# Nanobody variants against a bacterial carboxymuconolactone decarboxylase-like protein

The starting design is a 118-residue nanobody (VHH) that sits, mainly through its CDR1 loop, against helices and adjoining loops of a bacterial carboxymuconolactone decarboxylase-like domain-containing protein. All structures and mutation effects here come from computation, not experiment.

Target sequence: MTQDARPSGASIRQRVFGEANVQRKAPGDPFLAPFFETAIEHVWGGVWNRPGLELKYRSLVVVSVLAAIGQNEELKTHLRGALNLGWTADELREALLQISGYAGFPAAHEALRVLSEIVTQR

Starting design: ELQLVESGGGLVQAGGSLTVSCAASGFILRYFPMGWSRQAPGKERELVAYIVNKDFISYEDTVKGRFTISRDNAKNTLYLQMNSLKPEDTAMYYCARGLGTPGTRVYWGQGTQVTVSG

Here is the predicted structure of the unmutated complex.
Amino acid sequence: MTQDARPSGASIRQRVFGEANVQRKAPGDPFLAPFFETAIEHVWGGVWNRPGLELKYRSLVVVSVLAAIGQNEELKTHLRGALNLGWTADELREALLQISGYAGFPAAHEALRVLSEIVTQR
Amino acid sequence: ELQLVESGGGLVQAGGSLTVSCAASGFILRYFPMGWSRQAPGKERELVAYIVNKDFISYEDTVKGRFTISRDNAKNTLYLQMNSLKPEDTAMYYCARGLGTPGTRVYWGQGTQVTVSG
């Protein structure tokens, strides 16, 4: 056994999103299987599992980028991950407000609407 | 639409235990800092306990070791388990969102009375 205790990409993804959220997701489209396998290995197993920045702060970077580029379905997923990692709704609101000066008010507005949907009861 | 409804207060003998509850609606409780304050007759409202997330909980010194704040996410409900109750714990107990977090607007419930006799 090596002395490297770095967790697998699948394990890190489960820590970020929580076991219940991972279990609720259906398996992906088989045609896309090579893409998802690559993402598990590269993104989660290659970047997220690096020790130099804690998962909580990595999630904030991801949320900020997704909000700025308007990827709202992925943003919703990662906002839920950020909440699971311990960010409060108030803190995430401040983070999304912060991007307004750099990504524009429309992007910040859409991102805030997505957060509001997640944290309010229906 | 945001509502905080406390319940579970009552009369209890000194040394006894009681759990008060706060049912939240209009928001998902576990995503926000939550807490309990209390106000005895003729006194100012004082912070009792608050929880920001699973990793950060704080208690007022006189209740440490006796009171436990917790949440039930499935019921969207905040709890305060009170053990080893003393007459000085007699107060109206209020649930709040944003309690203990600077710069955050605080939203209050109506309160539930806890009376400790003896």
């Amino acid at each position: 056994m090596t002395q490297d205790a770095r967790p697998s990409g699948a394990s890190i993804r489960q820590r970020v999103f929580g076991e219940a959220n991972v279990q609720r997701k259906a398996p992906g489209d088989p045609f896309l299987a090579p893409f998802f396998e690559t993402a598990i290995e590269h993104v989660w197993g290659g970047v997220w599992n690096r020790p130099g920045l804690e998962l909580k702060y990595r999630s904030l970077v991801v949320v900020s980028v997704l909000a700025a580029i308007g990827q709202n379905e992925e943003l919703k997923t990662h906002l839920r991950g950020a909440l699971n990692l311990g960010w409060t709704a108030d803190e995430l609101r401040e983070a999304l407000l912060q991007i307004s000066g750099y990504a524009g008010f429309p992007a910040a507005h859409e991102a805030l609407r997505v957060l509001s949907e997640i944290v309010t009861q229906r | 639409e945001l509502q905080l409804v406390e319940s579970g207060g009552g009369l209890v003998q000194a040394g006894g235990s009681l759990t008060v509850s706060c049912a939240a609606s209009g928001f998902i409780l576990r995503y926000f800092p939550m807490g309990w304050s209390r106000q005895a007759p003729g006194k100012e409202r004082e912070l009792v306990a608050y929880i920001v997330n699973k990793d950060f909980i704080s208690y007022e010194d006189t209740v440490k070791g006796r009171f436990t704040i917790s949440r039930d996410n499935a019921k969207n409900t905040l709890y305060l388990q009170m053990n080893s109750l003393k007459p000085e714990d007699t107060a109206m107990y209020y649930c709040a969102r944003g309690l203990g977090t600077p710069g955050t607007r605080v939203y209050w419930g109506q309160g539930t009375q806890v009376t400790v006799s003896g």

Numbering is sequential along each chain, with no antibody scheme applied. In the binder's CDR1, Gly26, Ile28 and Tyr31 use their backbones to hydrogen-bond with target Gln121, Val119 and Ala89, respectively. Binder Ile28, Tyr31 and Phe32 gather around target Val119, while binder Pro33 rests on target Thr88. From CDR2, Asn53 hydrogen-bonds to the backbone of target Gly86.

Each variant is one binder mutation away from the reference, the best design so far, and is compared with it.

## 1. Tyrosine 31 to tryptophan

No effect on affinity is expected from tyrosine 31 to tryptophan. Either ring lies against target Leu83 and Val119, and the backbone hydrogen bond to target Ala89 persists. Added contacts, from binder Ile28 to target Gln121 and binder Asn53 to target Gly86, bring no clear benefit. Tyr31 stays.

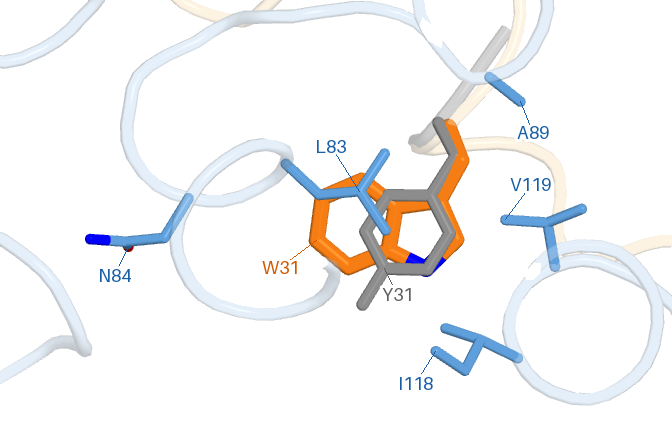
Tyrosine 31 (gray, old) to tryptophan (orange, new), with target Leu83, Ala89 and Val119 (blue). These views use one predicted model apiece and draw its polar contacts as dashes; the description keeps to bonds found in a majority of the models.

## 2. Threonine 104 to tyrosine

For the threonine 104 to tyrosine variant, the interface is predicted to bind worse. In CDR3, Thr104 only grazes target Asp90, and with tyrosine the binder cannot be placed reliably. The ring may be too bulky for this edge of the site. Thr104 is kept.

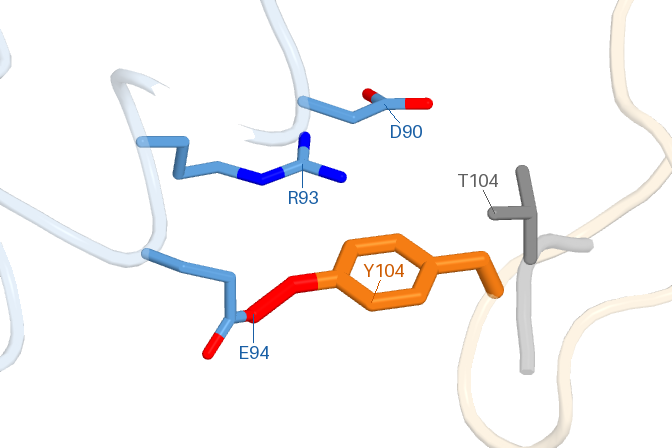
Threonine 104 to tyrosine, with target Asp90, Arg93 and Glu94.

## 3. Phenylalanine 32 to tyrosine

The sequence containing phenylalanine 32 to tyrosine is predicted to bind far more loosely. Phe32 nestles against target Ala89, Asp90 and Val119, whereas the variant has no dependable binding geometry. Tyrosine adds only a hydroxyl, which may lack room or a hydrogen-bond partner here. Phe32 remains.

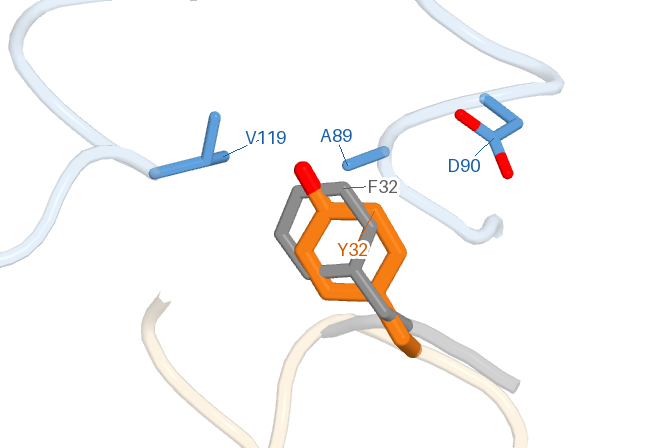
Phenylalanine 32 to tyrosine, with target Ala89, Asp90 and Val119.

## 4. Asparagine 53 to glutamine

With asparagine 53 to glutamine included, the binder is expected to fall far short of the reference. Asn53 hydrogen-bonds to the backbone of target Gly86, but the variant's placement is uncertain. Glutamine carries the same amide one carbon farther out, perhaps misaligning that particular group. Asn53 stays.

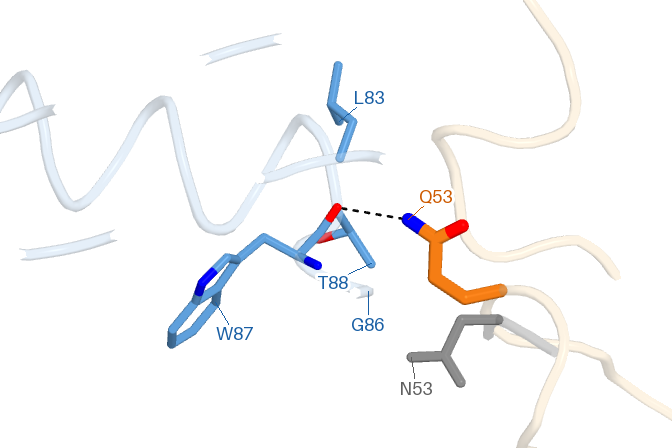
Asparagine 53 to glutamine, with target Leu83, Gly86, Trp87 and Thr88.

## 5. Arginine 105 to isoleucine

The arginine 105 to isoleucine variant's predicted binding greatly underperforms the reference. Arg105, in CDR3, has no persistent contact with the target, yet replacing it leaves no convincing complex. The contacts do not explain this loss. Arg105 is retained.

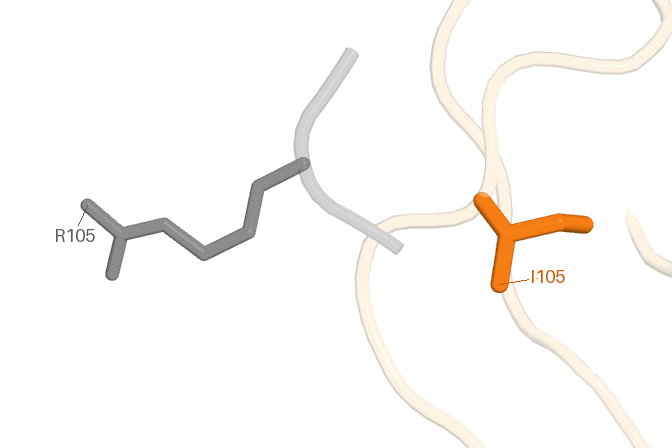
Arginine 105 to isoleucine, overlaid on the reference pose, with no target residue close enough to draw.

## 6. Tyrosine 31 to isoleucine

The binder with tyrosine 31 to isoleucine is a far weaker predicted hit than the reference. Tyr31 spans target Leu83 and Val119, while the variant finds no clear seat. Since tryptophan is tolerated, this patch probably needs a broad ring, beyond hydrophobicity alone. Tyr31 is kept.

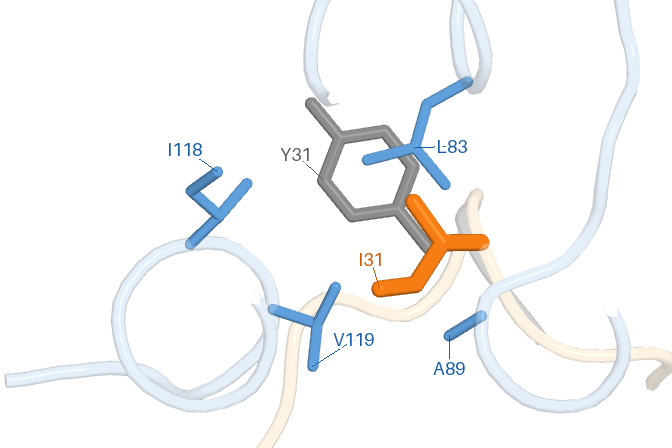
Tyrosine 31 to isoleucine, overlaid on the reference pose, with target Leu83, Ala89 and Val119.

## 7. Aspartate 55 to glutamate

The expected effect of aspartate 55 to glutamate on affinity is negligible. Neither side chain steadily engages the target from this CDR2 position, and the negative charge is preserved. The reference keeps Asp55.

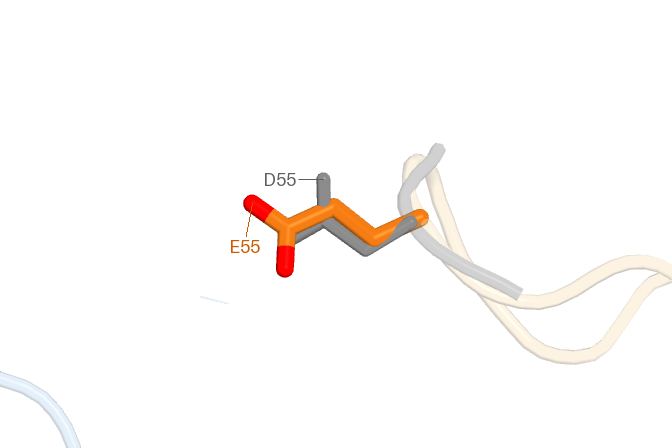
Aspartate 55 to glutamate, with no target residue close enough to draw.

## 8. Isoleucine 28 to tyrosine

For the isoleucine 28 to tyrosine variant, the interface is predicted to bind better. Tyrosine preserves isoleucine's packing and backbone hydrogen bond with target Val119 and also lies along target Thr120 and Gln121. Wider coverage of the target's C-terminal stretch plausibly accounts for the gain. This variant becomes the reference.

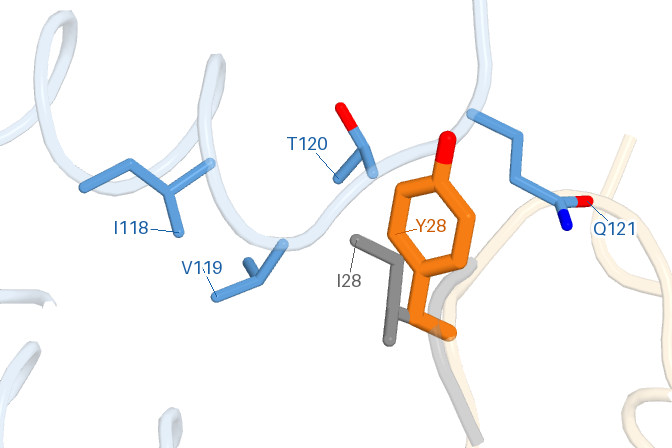
Isoleucine 28 to tyrosine, with target Val119, Thr120 and Gln121.

## 9. Tyrosine 31 to isoleucine, alongside Tyr28

The sequence containing tyrosine 31 to isoleucine is predicted to bind much more loosely than the new reference. Tyr31 still covers target Leu83 and Val119, and isoleucine again leaves the complex ill defined. Binder Tyr28 apparently cannot compensate for the missing ring, so Tyr31 stays.

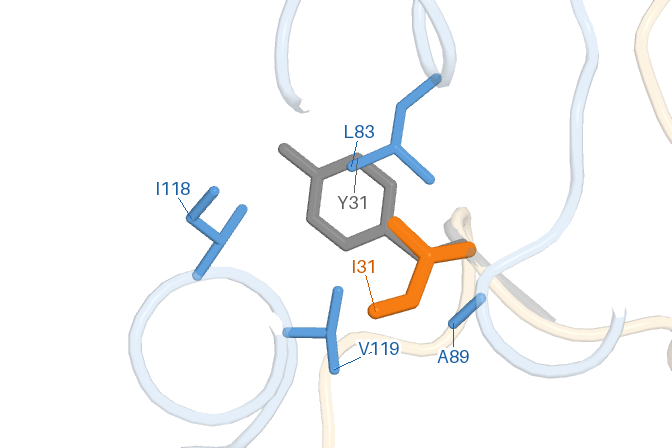
Tyrosine 31 to isoleucine, overlaid on the reference pose, with target Leu83, Ala89, Ile118 and Val119.

## 10. Tyrosine 28 to methionine

With tyrosine 28 to methionine, the binder is expected to trail the reference by a wide margin. The ring's fit along target Val119, Thr120 and Gln121 gives way to an uncertain arrangement. Isoleucine also supports a defined interface, so methionine may be too flexible compared with either a ring or a branched chain. Tyr28 remains.

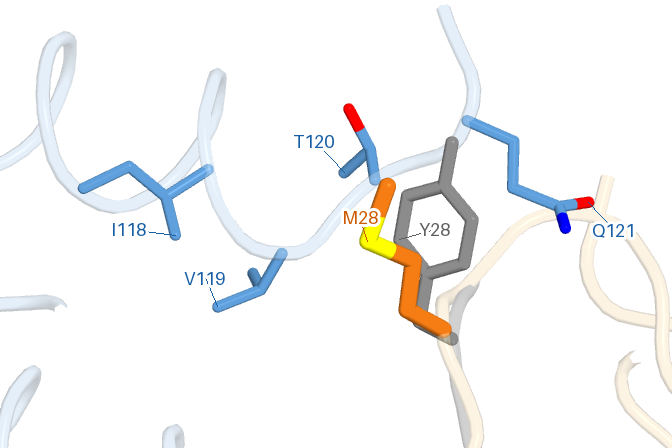
Tyrosine 28 to methionine, with target Val119, Thr120 and Gln121.

## 11. Asparagine 53 to arginine

The asparagine 53 to arginine variant's predicted binding parallels the reference. Arginine maintains the hydrogen bond to the backbone of target Gly86, although it brings a positive charge near target Lys56. Length alone therefore cannot explain the glutamine result, and presenting a well-aligned donor may matter more. Asn53 is kept.

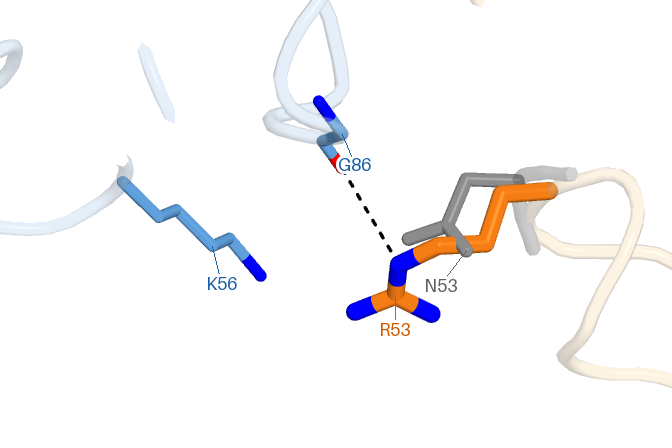
Asparagine 53 to arginine, with target Lys56 and Gly86.

## 12. Tyrosine 31 to lysine

The binder with tyrosine 31 to lysine is computed to be a much weaker hit than the reference. A slender, charged chain replaces the ring that covers target Leu83 and Val119, and no trustworthy pose emerges. This again suggests that the nonpolar patch prefers an aromatic partner. Tyr31 stays.

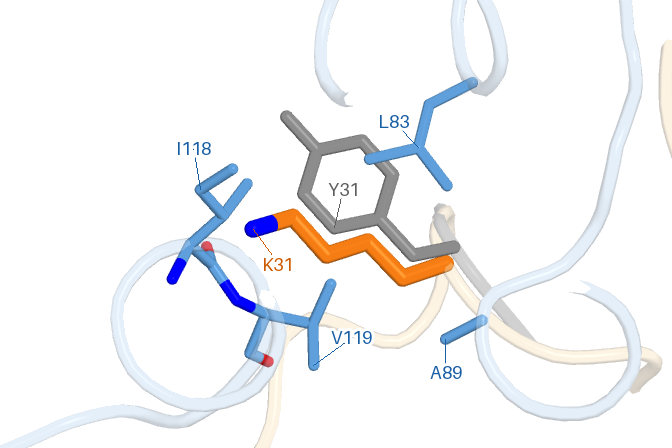
Tyrosine 31 to lysine, overlaid on the reference pose, with target Leu83, Ala89 and Val119.

## 13. Proline 33 to glycine

The predicted effect of proline 33 to glycine on affinity is beneficial. Glycine gives up most of proline's contact with target Thr88. Elsewhere, binder Thr104 settles against target Asp90, and binder Arg97 approaches target Arg93 despite their like charges. Removing the rigid ring may let the loops seat more comfortably. Gly33 joins Tyr28 in the reference.

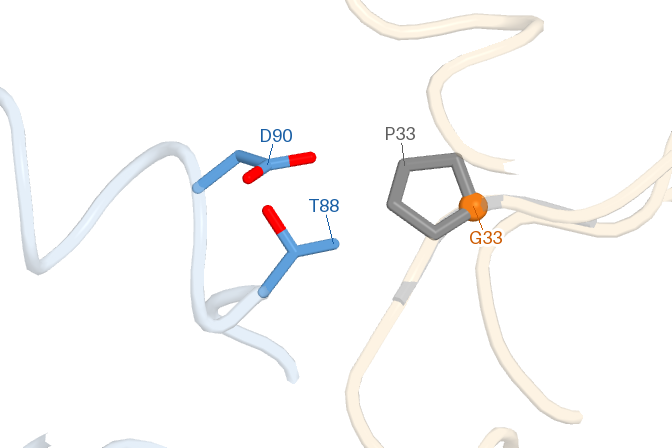
Proline 33 to glycine, with target Thr88 and Asp90.

## 14. Phenylalanine 27 to asparagine

For the phenylalanine 27 to asparagine variant, the interface is predicted to bind far worse. Phe27 only brushes target Val119, Thr120 and Gln121, yet without it the binder's position is unresolved. Such light contacts do not explain the loss, though the ring may support the shape of CDR1. Phe27 is retained.

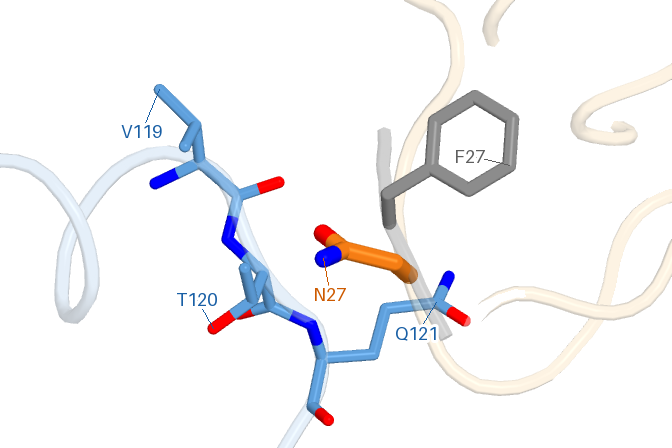
Phenylalanine 27 to asparagine, overlaid on the reference pose, with target Val119, Thr120 and Gln121.

## 15. Threonine 104 to glutamine

The sequence containing threonine 104 to glutamine is predicted to bind about as tightly as the reference. Glutamine keeps the contact with target Asp90 and adds a hydrogen bond to target Arg93. The cost of ordering and desolvating a longer polar chain may cancel that bond's value. Thr104 stays.

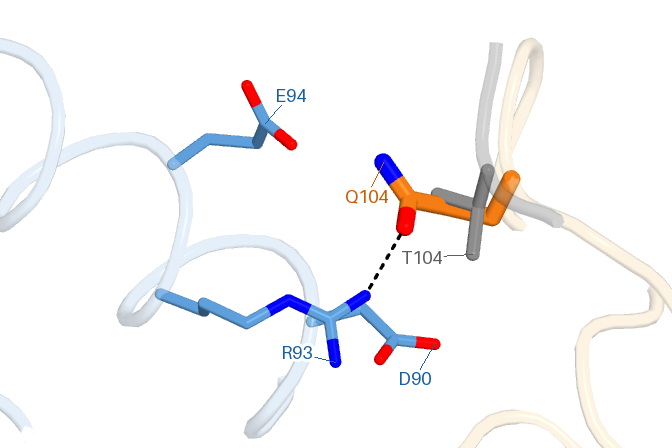
Threonine 104 to glutamine, with target Asp90, Arg93 and Glu94.

## 16. Valine 52 to lysine

With valine 52 to lysine included, the binder is expected to outbind the reference. Val52, in CDR2, hardly reaches target Thr88, whereas lysine lies against it and forms a salt bridge with target Glu91. These gains appear to outweigh any repulsion from nearby target Lys56. Meanwhile, binder Thr101 replaces Thr104 against target Asp90. Lys52 is carried forward.

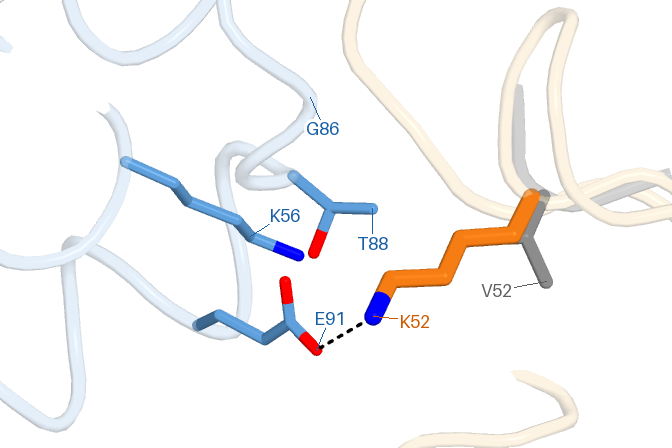
Valine 52 to lysine, with target Lys56, Thr88 and Glu91.

## The best design

The best design combines isoleucine 28 to tyrosine, proline 33 to glycine and valine 52 to lysine. It is predicted to bind far better than the starting design, and its interface is modelled with confidence.

Final sequence: ELQLVESGGGLVQAGGSLTVSCAASGFYLRYFGMGWSRQAPGKERELVAYIKNKDFISYEDTVKGRFTISRDNAKNTLYLQMNSLKPEDTAMYYCARGLGTPGTRVYWGQGTQVTVSG

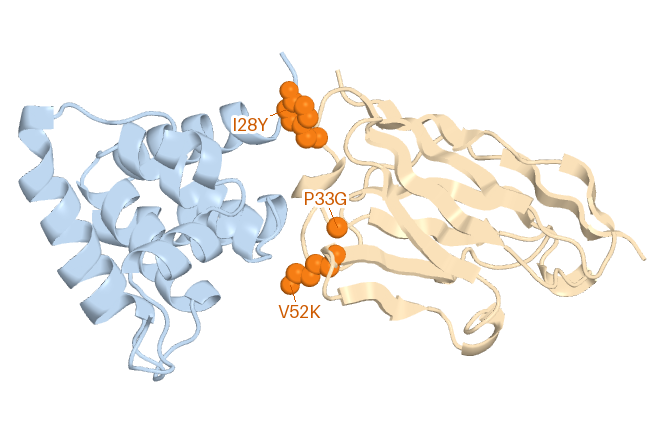
The whole final complex, with the target pale blue, the binder pale orange and side chains that differ from the start as orange spheres.

## What this target wants from a binder

The predictions favor a CDR1 whose backbone hydrogen-bonds to target Ala89, Val119 and Gln121 and whose aromatic rings surround target Val119. On the binder, that means tyrosine at 28, tyrosine or tryptophan at 31 and phenylalanine at 32, with glycine preferred over proline at 33. In CDR2, they favor lysine at 52 to pair with target Glu91, and asparagine or arginine at 53 to bond with the backbone of target Gly86. Binder position 104 accepts polar threonine or glutamine.

The predictions argue against methionine at binder position 28, isoleucine or lysine at 31, tyrosine at 32 or 104, and glutamine at 53. They also favor keeping binder Phe27 and Arg105, whose tested replacements are very costly even though these residues have little direct contact with the target.